# A minibinder against a bacterial response regulator

The target was a response regulator from a bacterial two-component system, possibly a single domain of the full protein. The binding site lay on its helices and combined acidic, hydrophobic and basic side chains.

Target sequence: MPKILLVEDDEDSYDMLMGRIEHKGYEVDLATTGEESLDMVGEANYDLILMDIRLPGFDGYEATDRIRERSDGDRYVPIIAITAYALEEDREKALAAGCDDYHAKPVHFSKLIEQMETLLGEEKAAPGQKAERE

Starting binder, 64 residues: SMTIEELKDEIEEAAKIMDMYAKRLIKAKKEGNKEVFKVSMKIFFKYRKYKGELKVELKKKEAQ

Modelled complex:
């Protein structure tokens, strides 16, 4: 059963996302701060992380960066950034921090679930695997 | 913005999630699990509100 870490501090957002994730048959844990997300990643193995960028304390880019630096022999975990801004700078920050995809707010649940299923359905190939198409 | 088909799919999914939480809150009440009951009620009603908003949006798109 895939295990998802949701990092989100907004109660309405995380309640709705948890309902969708659980309905798809996934297990979901919730972190409401960047610090909590790091603690939880250190204590459990997750198959995918949904990372809201705006968090209390250090933001989701910093949390992502620290998760990627802690990769000390564990498998690669896909991360989808959830961001309030669609500016190119914000997208570039997400990619530079190590996110695999992004999702602009307001959250579109069916699209987000598709993004999650795509990343969970992959063999978790290493970053940089060249696609057939340029 | 969602298409008509996407709205219909979302409405159906919201209904299924509401059913899941309705069953969970009934079980939690029977078992005396107050925390699970409270959380399940909260999420059920958030999805009910969301589904209602989707139905309004669907009617608007179908009228055009």
């Amino acid at each position: 059963m895939p295990k998802i870490l949701l990092v989100e501090d907004d109660e309405d957002s995380y309640d709705m996302l948890m309902g969708r994730i659980e309905h798809k048959g996934y297990e979901v844990d919730l972190a409401t701060t960047g610090e909590e997300s790091l603690d939880m990643v250190g204590e459990a193995n997750y198959d995918l992380i949904l990372m809201d960028i705006r968090l209390p304390g250090f933001d989701g880019y910093e949390a992502t960066d620290r998760i990627r630096e802690r990769s000390d022999g564990d498998r690669y975990v896909p991360i989808i950034a959830i961001t309030a801004y669609a500016l190119e700078e914000d997208r570039e920050k997400a990619l530079a921090a190590g996110c695999d995809d992004y999702h602009a707010k307001p959250v579109h649940f069916s699209k987000l679930i598709e993004q999650m299923e795509t990343l969970l359905g992959e063999e978790k190939a290493a970053p940089g695997q060249k696609a057939e198409r340029e | 913005s969602m298409t008509i088909e996407e709205l219909k799919d979302e409405i159906e999914e919201a209904a299924k999630i509401m059913d899941m939480y309705a069953k969970r809150l009934i079980k939690a009440k029977k078992e005396g699990n107050k925390e699970v009951f409270k959380v399940s009620m909260k999420i059920f009603f958030k999805y009910r509100k969301y589904k209602g908003e989707l139905k309004v949006e669907l009617k608007k798109k179908e009228a055009q």

All structures and outcomes here were computed, and none was checked by experiment.

In the starting model, binder helix 1 lay against the target's Gly19, Arg20, Glu22 and His23. Helix 2 faced the target's acidic Glu11, Asp12 and Asp15 and its hydrophobic Met16 and Phe109. Each variant carried one replacement and was compared with its parent, the best design up to that point.

## Tyr50Asp

Aspartate replaced binder Tyr50, which rested against target Met16 and Phe109 from helix 2. The predicted verdict was an impaired binder. No reliable binding geometry emerged, plausibly because a short, charged side chain could not cover these hydrophobic residues as the ring had.

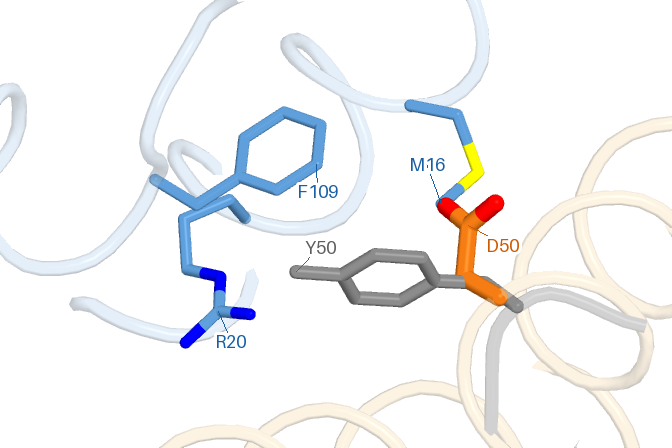
Tyr50Asp laid onto the parent's pose, with the old side chain in gray, the new in orange, and target Met16, Arg20 and Phe109 in blue. These views use one predicted model apiece and draw its polar contacts as dashes; the description keeps to bonds found in a majority of the models.

## Lys46Arg

Binder Lys46, on helix 2, formed salt bridges with target Asp12 and Asp15. With arginine there, the variant was predicted to associate about as readily as the parent, which was retained. Arginine kept the bridge to Asp12 and touched target Met16, but the bridge to Asp15 and some contacts elsewhere disappeared. Keeping the positive charge probably made the exchange tolerable.

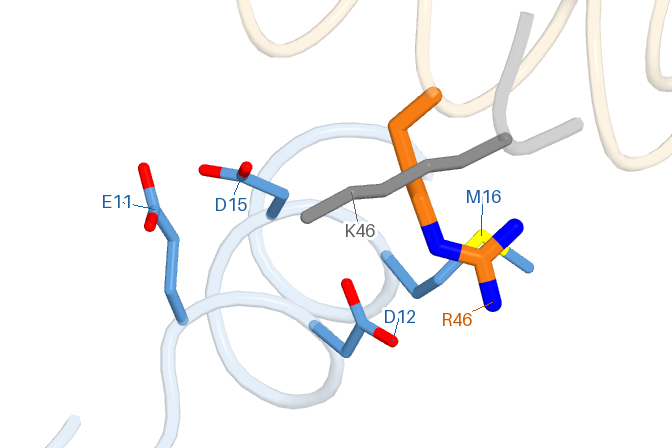
Lys46Arg beside target Glu11, Asp12, Asp15 and Met16.

## Ile43Tyr

Tyrosine replaced binder Ile43, a helix 2 residue lying against target Asp15. This variant was modelled as a worse binder than the parent. Its placement on the target was uncertain, perhaps because the large ring fitted poorly where a compact hydrophobic side chain had sat.

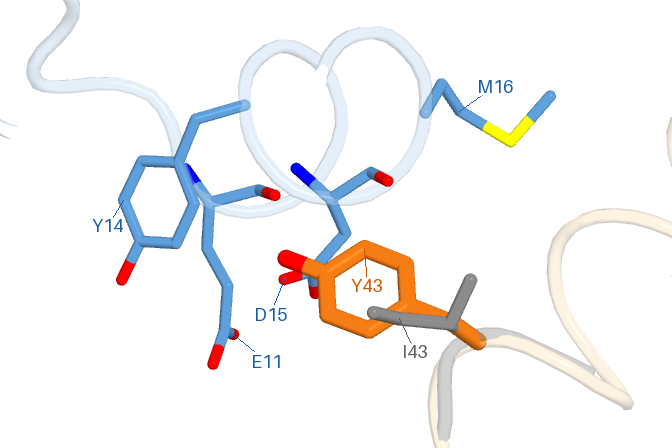
Ile43Tyr laid onto the parent's pose, with target Glu11, Tyr14, Asp15 and Met16.

## Lys42Arg

Binder Lys42, on helix 2, touched target Glu11 and Asp15 and formed salt bridges with them. The binder with arginine here was predicted to outbind the parent by a wide margin, and it became the new parent.

Arg42 kept those bridges, while binder Lys46 gained one to target Glu11. Arginine's broad guanidinium group can share hydrogen bonds among carboxylates, which may have organized the acidic patch better. Some contacts were lost, including that of binder Tyr50 with target Phe109, so the contacts alone did not explain the size of the gain.

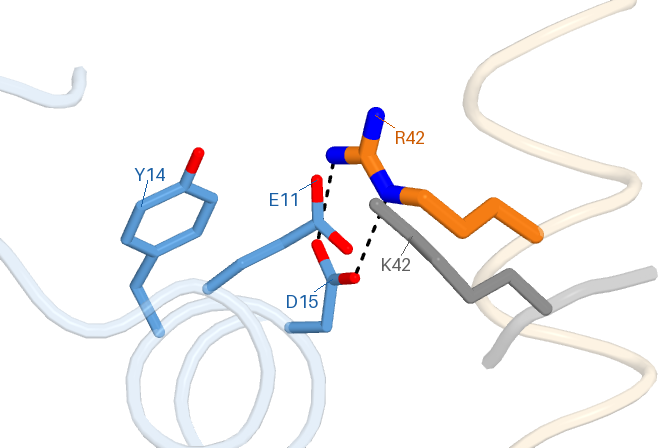
Lys42Arg beside target Glu11, Tyr14 and Asp15.

## Lys46Tyr

Binder Lys46, now paired with target Glu11, Asp12 and Asp15, was changed to tyrosine. The computed verdict was a severely impaired binder. The model gave no dependable complex, most likely because a neutral ring could not balance the clustered negative charge.

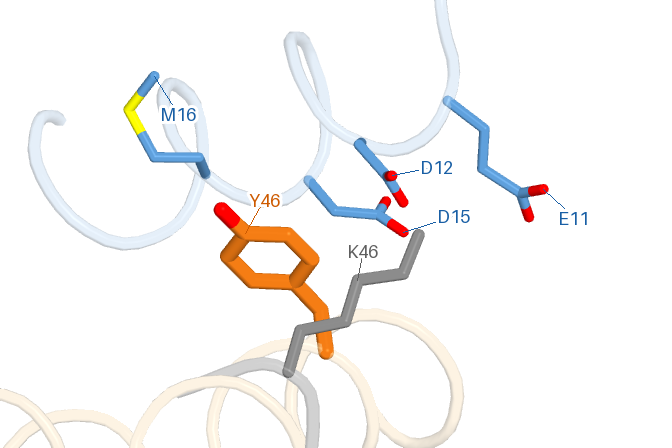
Lys46Tyr with target Glu11, Asp12, Asp15 and Met16.

## Tyr50Leu

Leucine replaced binder Tyr50, which in this parent contacted target Met16. The variant was expected to associate less readily than the parent. Leucine still reached Met16, while binder Glu13 traded a hydrogen bond to target His23 for a salt bridge to target Arg20. Hydrophobic character alone seemed insufficient at position 50, where the ring's reach and flat face may have mattered.

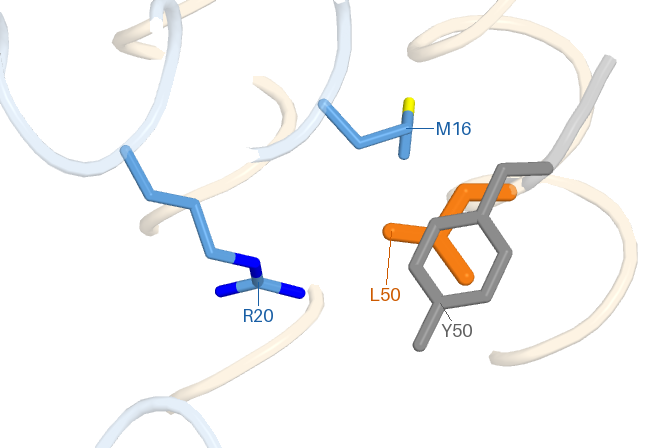
Tyr50Leu beside target Met16 and Arg20.

## Ile17Glu

Binder Ile17, on helix 1, nestled against target Gly19, Arg20 and His23. With glutamate there, the variant was a far worse predicted binder than the parent and could not be placed with confidence. Glycine leaves the target's backbone exposed for close packing, and burying a charge against it was probably costly.

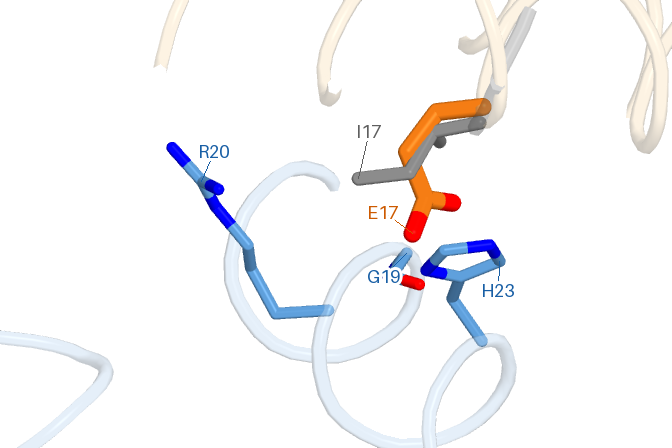
Ile17Glu laid onto the parent's pose, with target Gly19, Arg20 and His23.

## Tyr21Arg

Arginine replaced binder Tyr21, a helix 1 residue that touched target Gly19 and hydrogen-bonded to target Glu22. This binder roughly matched the parent in the predictions and was not carried forward. Arginine gave up the Gly19 contact and formed a salt bridge with Glu22, apparently an even trade.

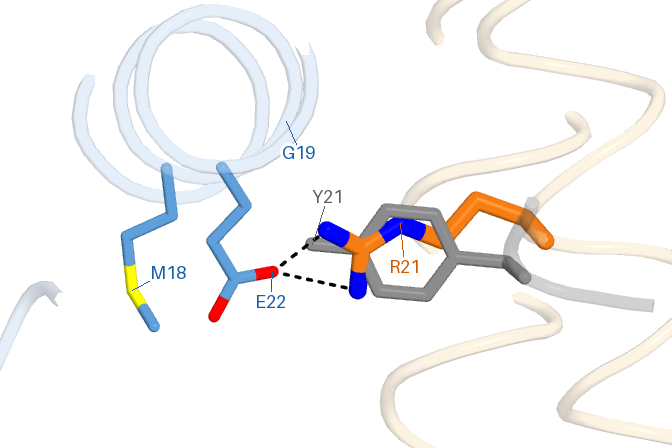
Tyr21Arg beside target Met18, Gly19 and Glu22.

## Ile43Asn

Binder Ile43, in contact with target Asp15, was changed to asparagine. The predicted verdict was a greatly impaired binder, and no trustworthy pose emerged. Together with the tyrosine result, this suggested that the position needed both hydrophobicity and a compact shape, despite its charged neighbour on the target.

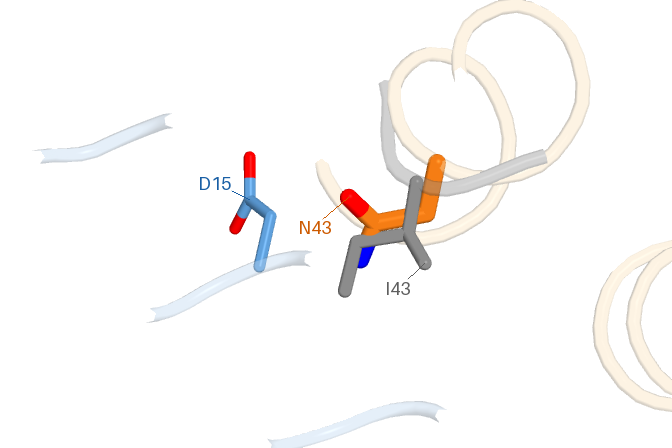
Ile43Asn laid onto the parent's pose, with target Asp15.

## Tyr50Ile

Isoleucine replaced binder Tyr50 where it met target Met16. The variant was predicted to associate far less readily than the parent, and its binding geometry was unresolved. Like leucine, isoleucine lacks the ring. It also branches next to the backbone, which may have made it the more awkward fit.

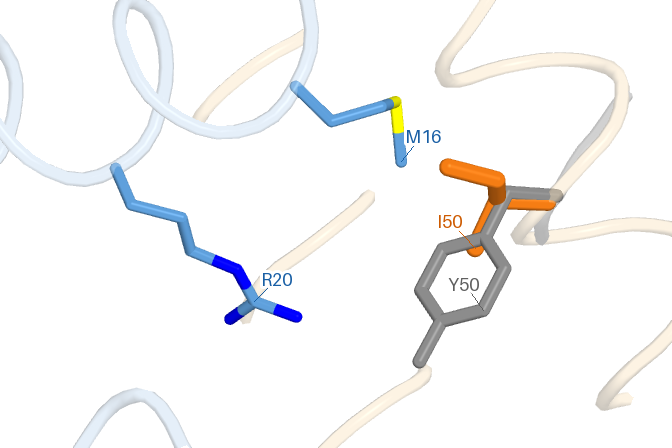
Tyr50Ile laid onto the parent's pose, with target Met16 and Arg20.

## Lys46Thr

Threonine replaced binder Lys46, the partner of target Glu11, Asp12 and Asp15. The variant was computed to be a much worse binder than the parent. Threonine touched target Asp15 and Met16 but could form no salt bridges, suggesting that packing did not substitute for charge here.

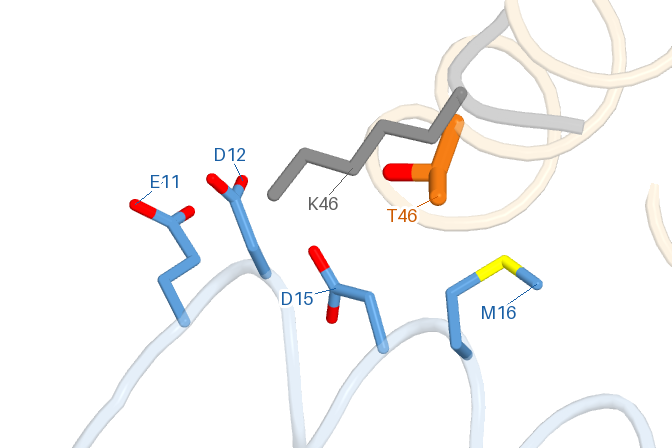
Lys46Thr beside target Glu11, Asp12, Asp15 and Met16.

## Lys46Asn

The same binder lysine, bridging the target's acidic patch, was changed to asparagine. This binder was predicted to underperform the parent badly. Asparagine hydrogen-bonded to target Asp15, and binder Tyr47 gained contact with target Gly19. A neutral hydrogen bond appeared to be too little, since only the positively charged arginine had stood in for this lysine without loss.

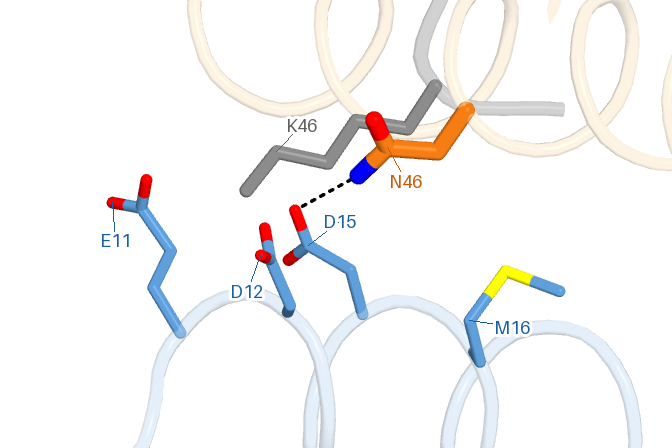
Lys46Asn beside target Glu11, Asp12, Asp15 and Met16.

## Ile17Phe

Phenylalanine replaced binder Ile17, which lay against target Gly19, Arg20 and His23. The modelled verdict was a severely impaired binder, with no well-defined position on the target. The ring was probably too bulky for this close approach. With glutamate also disfavored, the site seemed to select for shape as well as hydrophobicity.

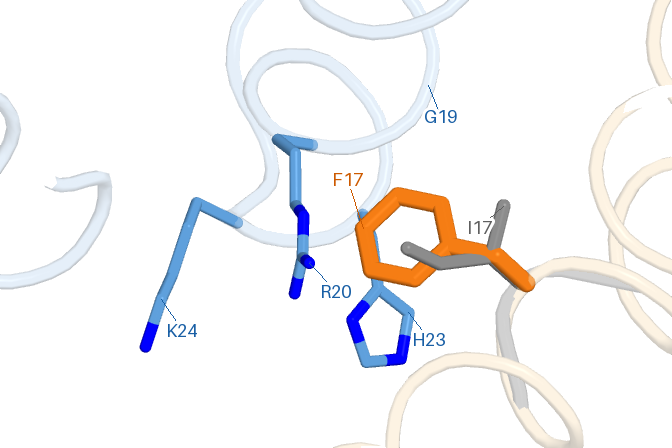
Ile17Phe laid onto the parent's pose, with target Gly19, Arg20, His23 and Lys24.

## Lys16Glu

Binder Lys16, on helix 1, leaned against target His23. With glutamate there, the variant was predicted to associate more readily than the parent, and the replacement was carried forward alongside Lys42Arg.

Glu16 kept the contact with His23 and added a hydrogen bond to it. Binder Glu13 exchanged its own hydrogen bond to His23 for a salt bridge with target Arg20, to which binder Tyr50 also gained a hydrogen bond. A carboxylate probably suited the histidine and its basic surroundings better than a positive charge had.

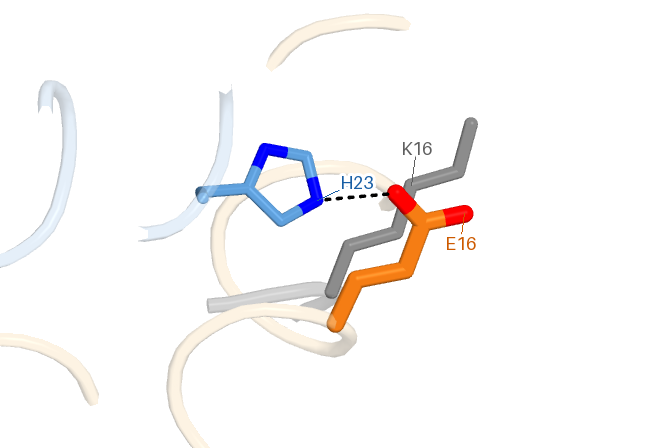
Lys16Glu beside target His23.

## Arg24Asn

Asparagine replaced binder Arg24, which formed a salt bridge from helix 1 to target Glu22. The variant was predicted to be about as good a binder as the parent, so arginine stayed. Asparagine made no persistent contact with the target, implying that the bridge had contributed little, as is common for ion pairs exposed to water.

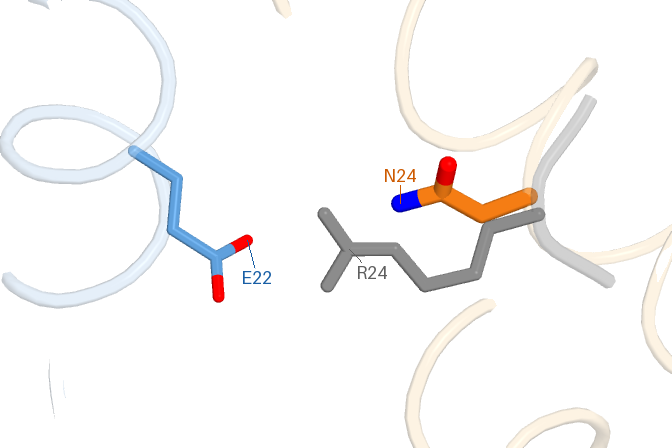
Arg24Asn with target Glu22.

## Glu16Thr

Binder Glu16, which touched and hydrogen-bonded to target His23, was changed to threonine. This binder fell far short of the parent in the predictions. Threonine still touched His23 but lost the hydrogen bond. Since lysine had also offered contact alone, glutamate's advantage probably came from its charge and its ability to accept that bond.

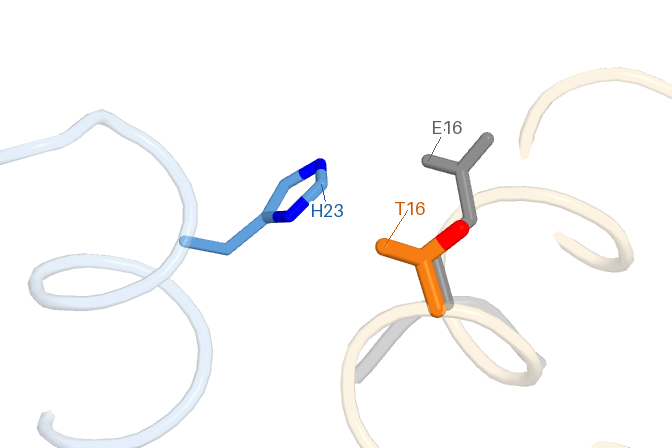
Glu16Thr beside target His23.

## Glu13Ile

Isoleucine replaced binder Glu13, a helix 1 residue that formed a salt bridge with target Arg20 and touched target His23. This binder was predicted to outbind the parent, and the replacement was kept.

Ile13 lay against both Arg20 and His23. Binder Tyr50 regained target Phe109 while losing its hydrogen bond to Arg20, and binder Glu16 kept its hydrogen bond to His23 but no longer packed against it. Arginine's carbon stem and histidine's ring both offer surfaces for packing, and covering them may have been worth more than the salt bridge.

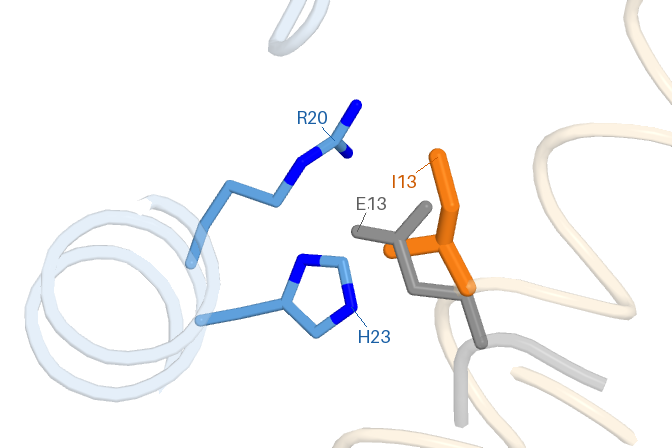
Glu13Ile beside target Arg20 and His23.

## The design with Glu13Ile, Lys16Glu and Lys42Arg

The best design combined these three replacements. It was predicted to bind far better than the starting design, and its interface was modelled with confidence.

Final sequence: SMTIEELKDEIEIAAEIMDMYAKRLIKAKKEGNKEVFKVSMRIFFKYRKYKGELKVELKKKEAQ

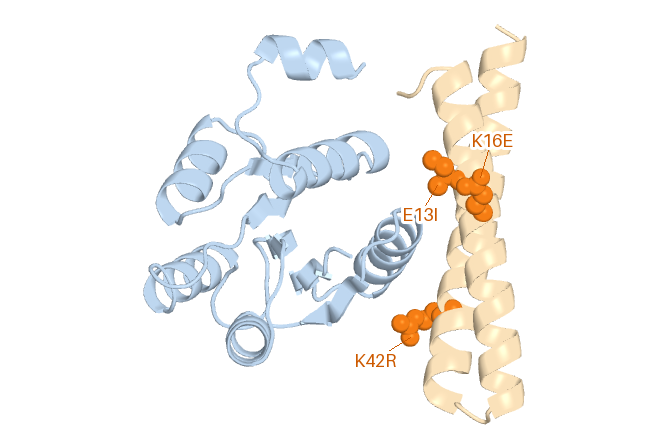
The final complex, with the target in pale blue, the binder in pale orange, and the side chains from Glu13Ile, Lys16Glu and Lys42Arg as orange spheres.

## What the target wanted from a binder

On binder helix 2, the predictions favored positive charge facing target Glu11, Asp12 and Asp15: arginine at position 42, and lysine or arginine at 46. They also favored a compact isoleucine at 43, and tyrosine at 50 over target Met16 and Phe109.

On binder helix 1, they favored isoleucines at 13 and 17 to cover the surface around target Gly19, Arg20 and His23, with glutamate at 16 to hydrogen-bond to that histidine. Binder positions 21 and 24, facing target Glu22, each tolerated the one replacement tried.

The choices to avoid, according to the predictions, were a neutral residue at 46, an aromatic or polar one at 17 or 43, threonine at 16, and removal of the ring at 50.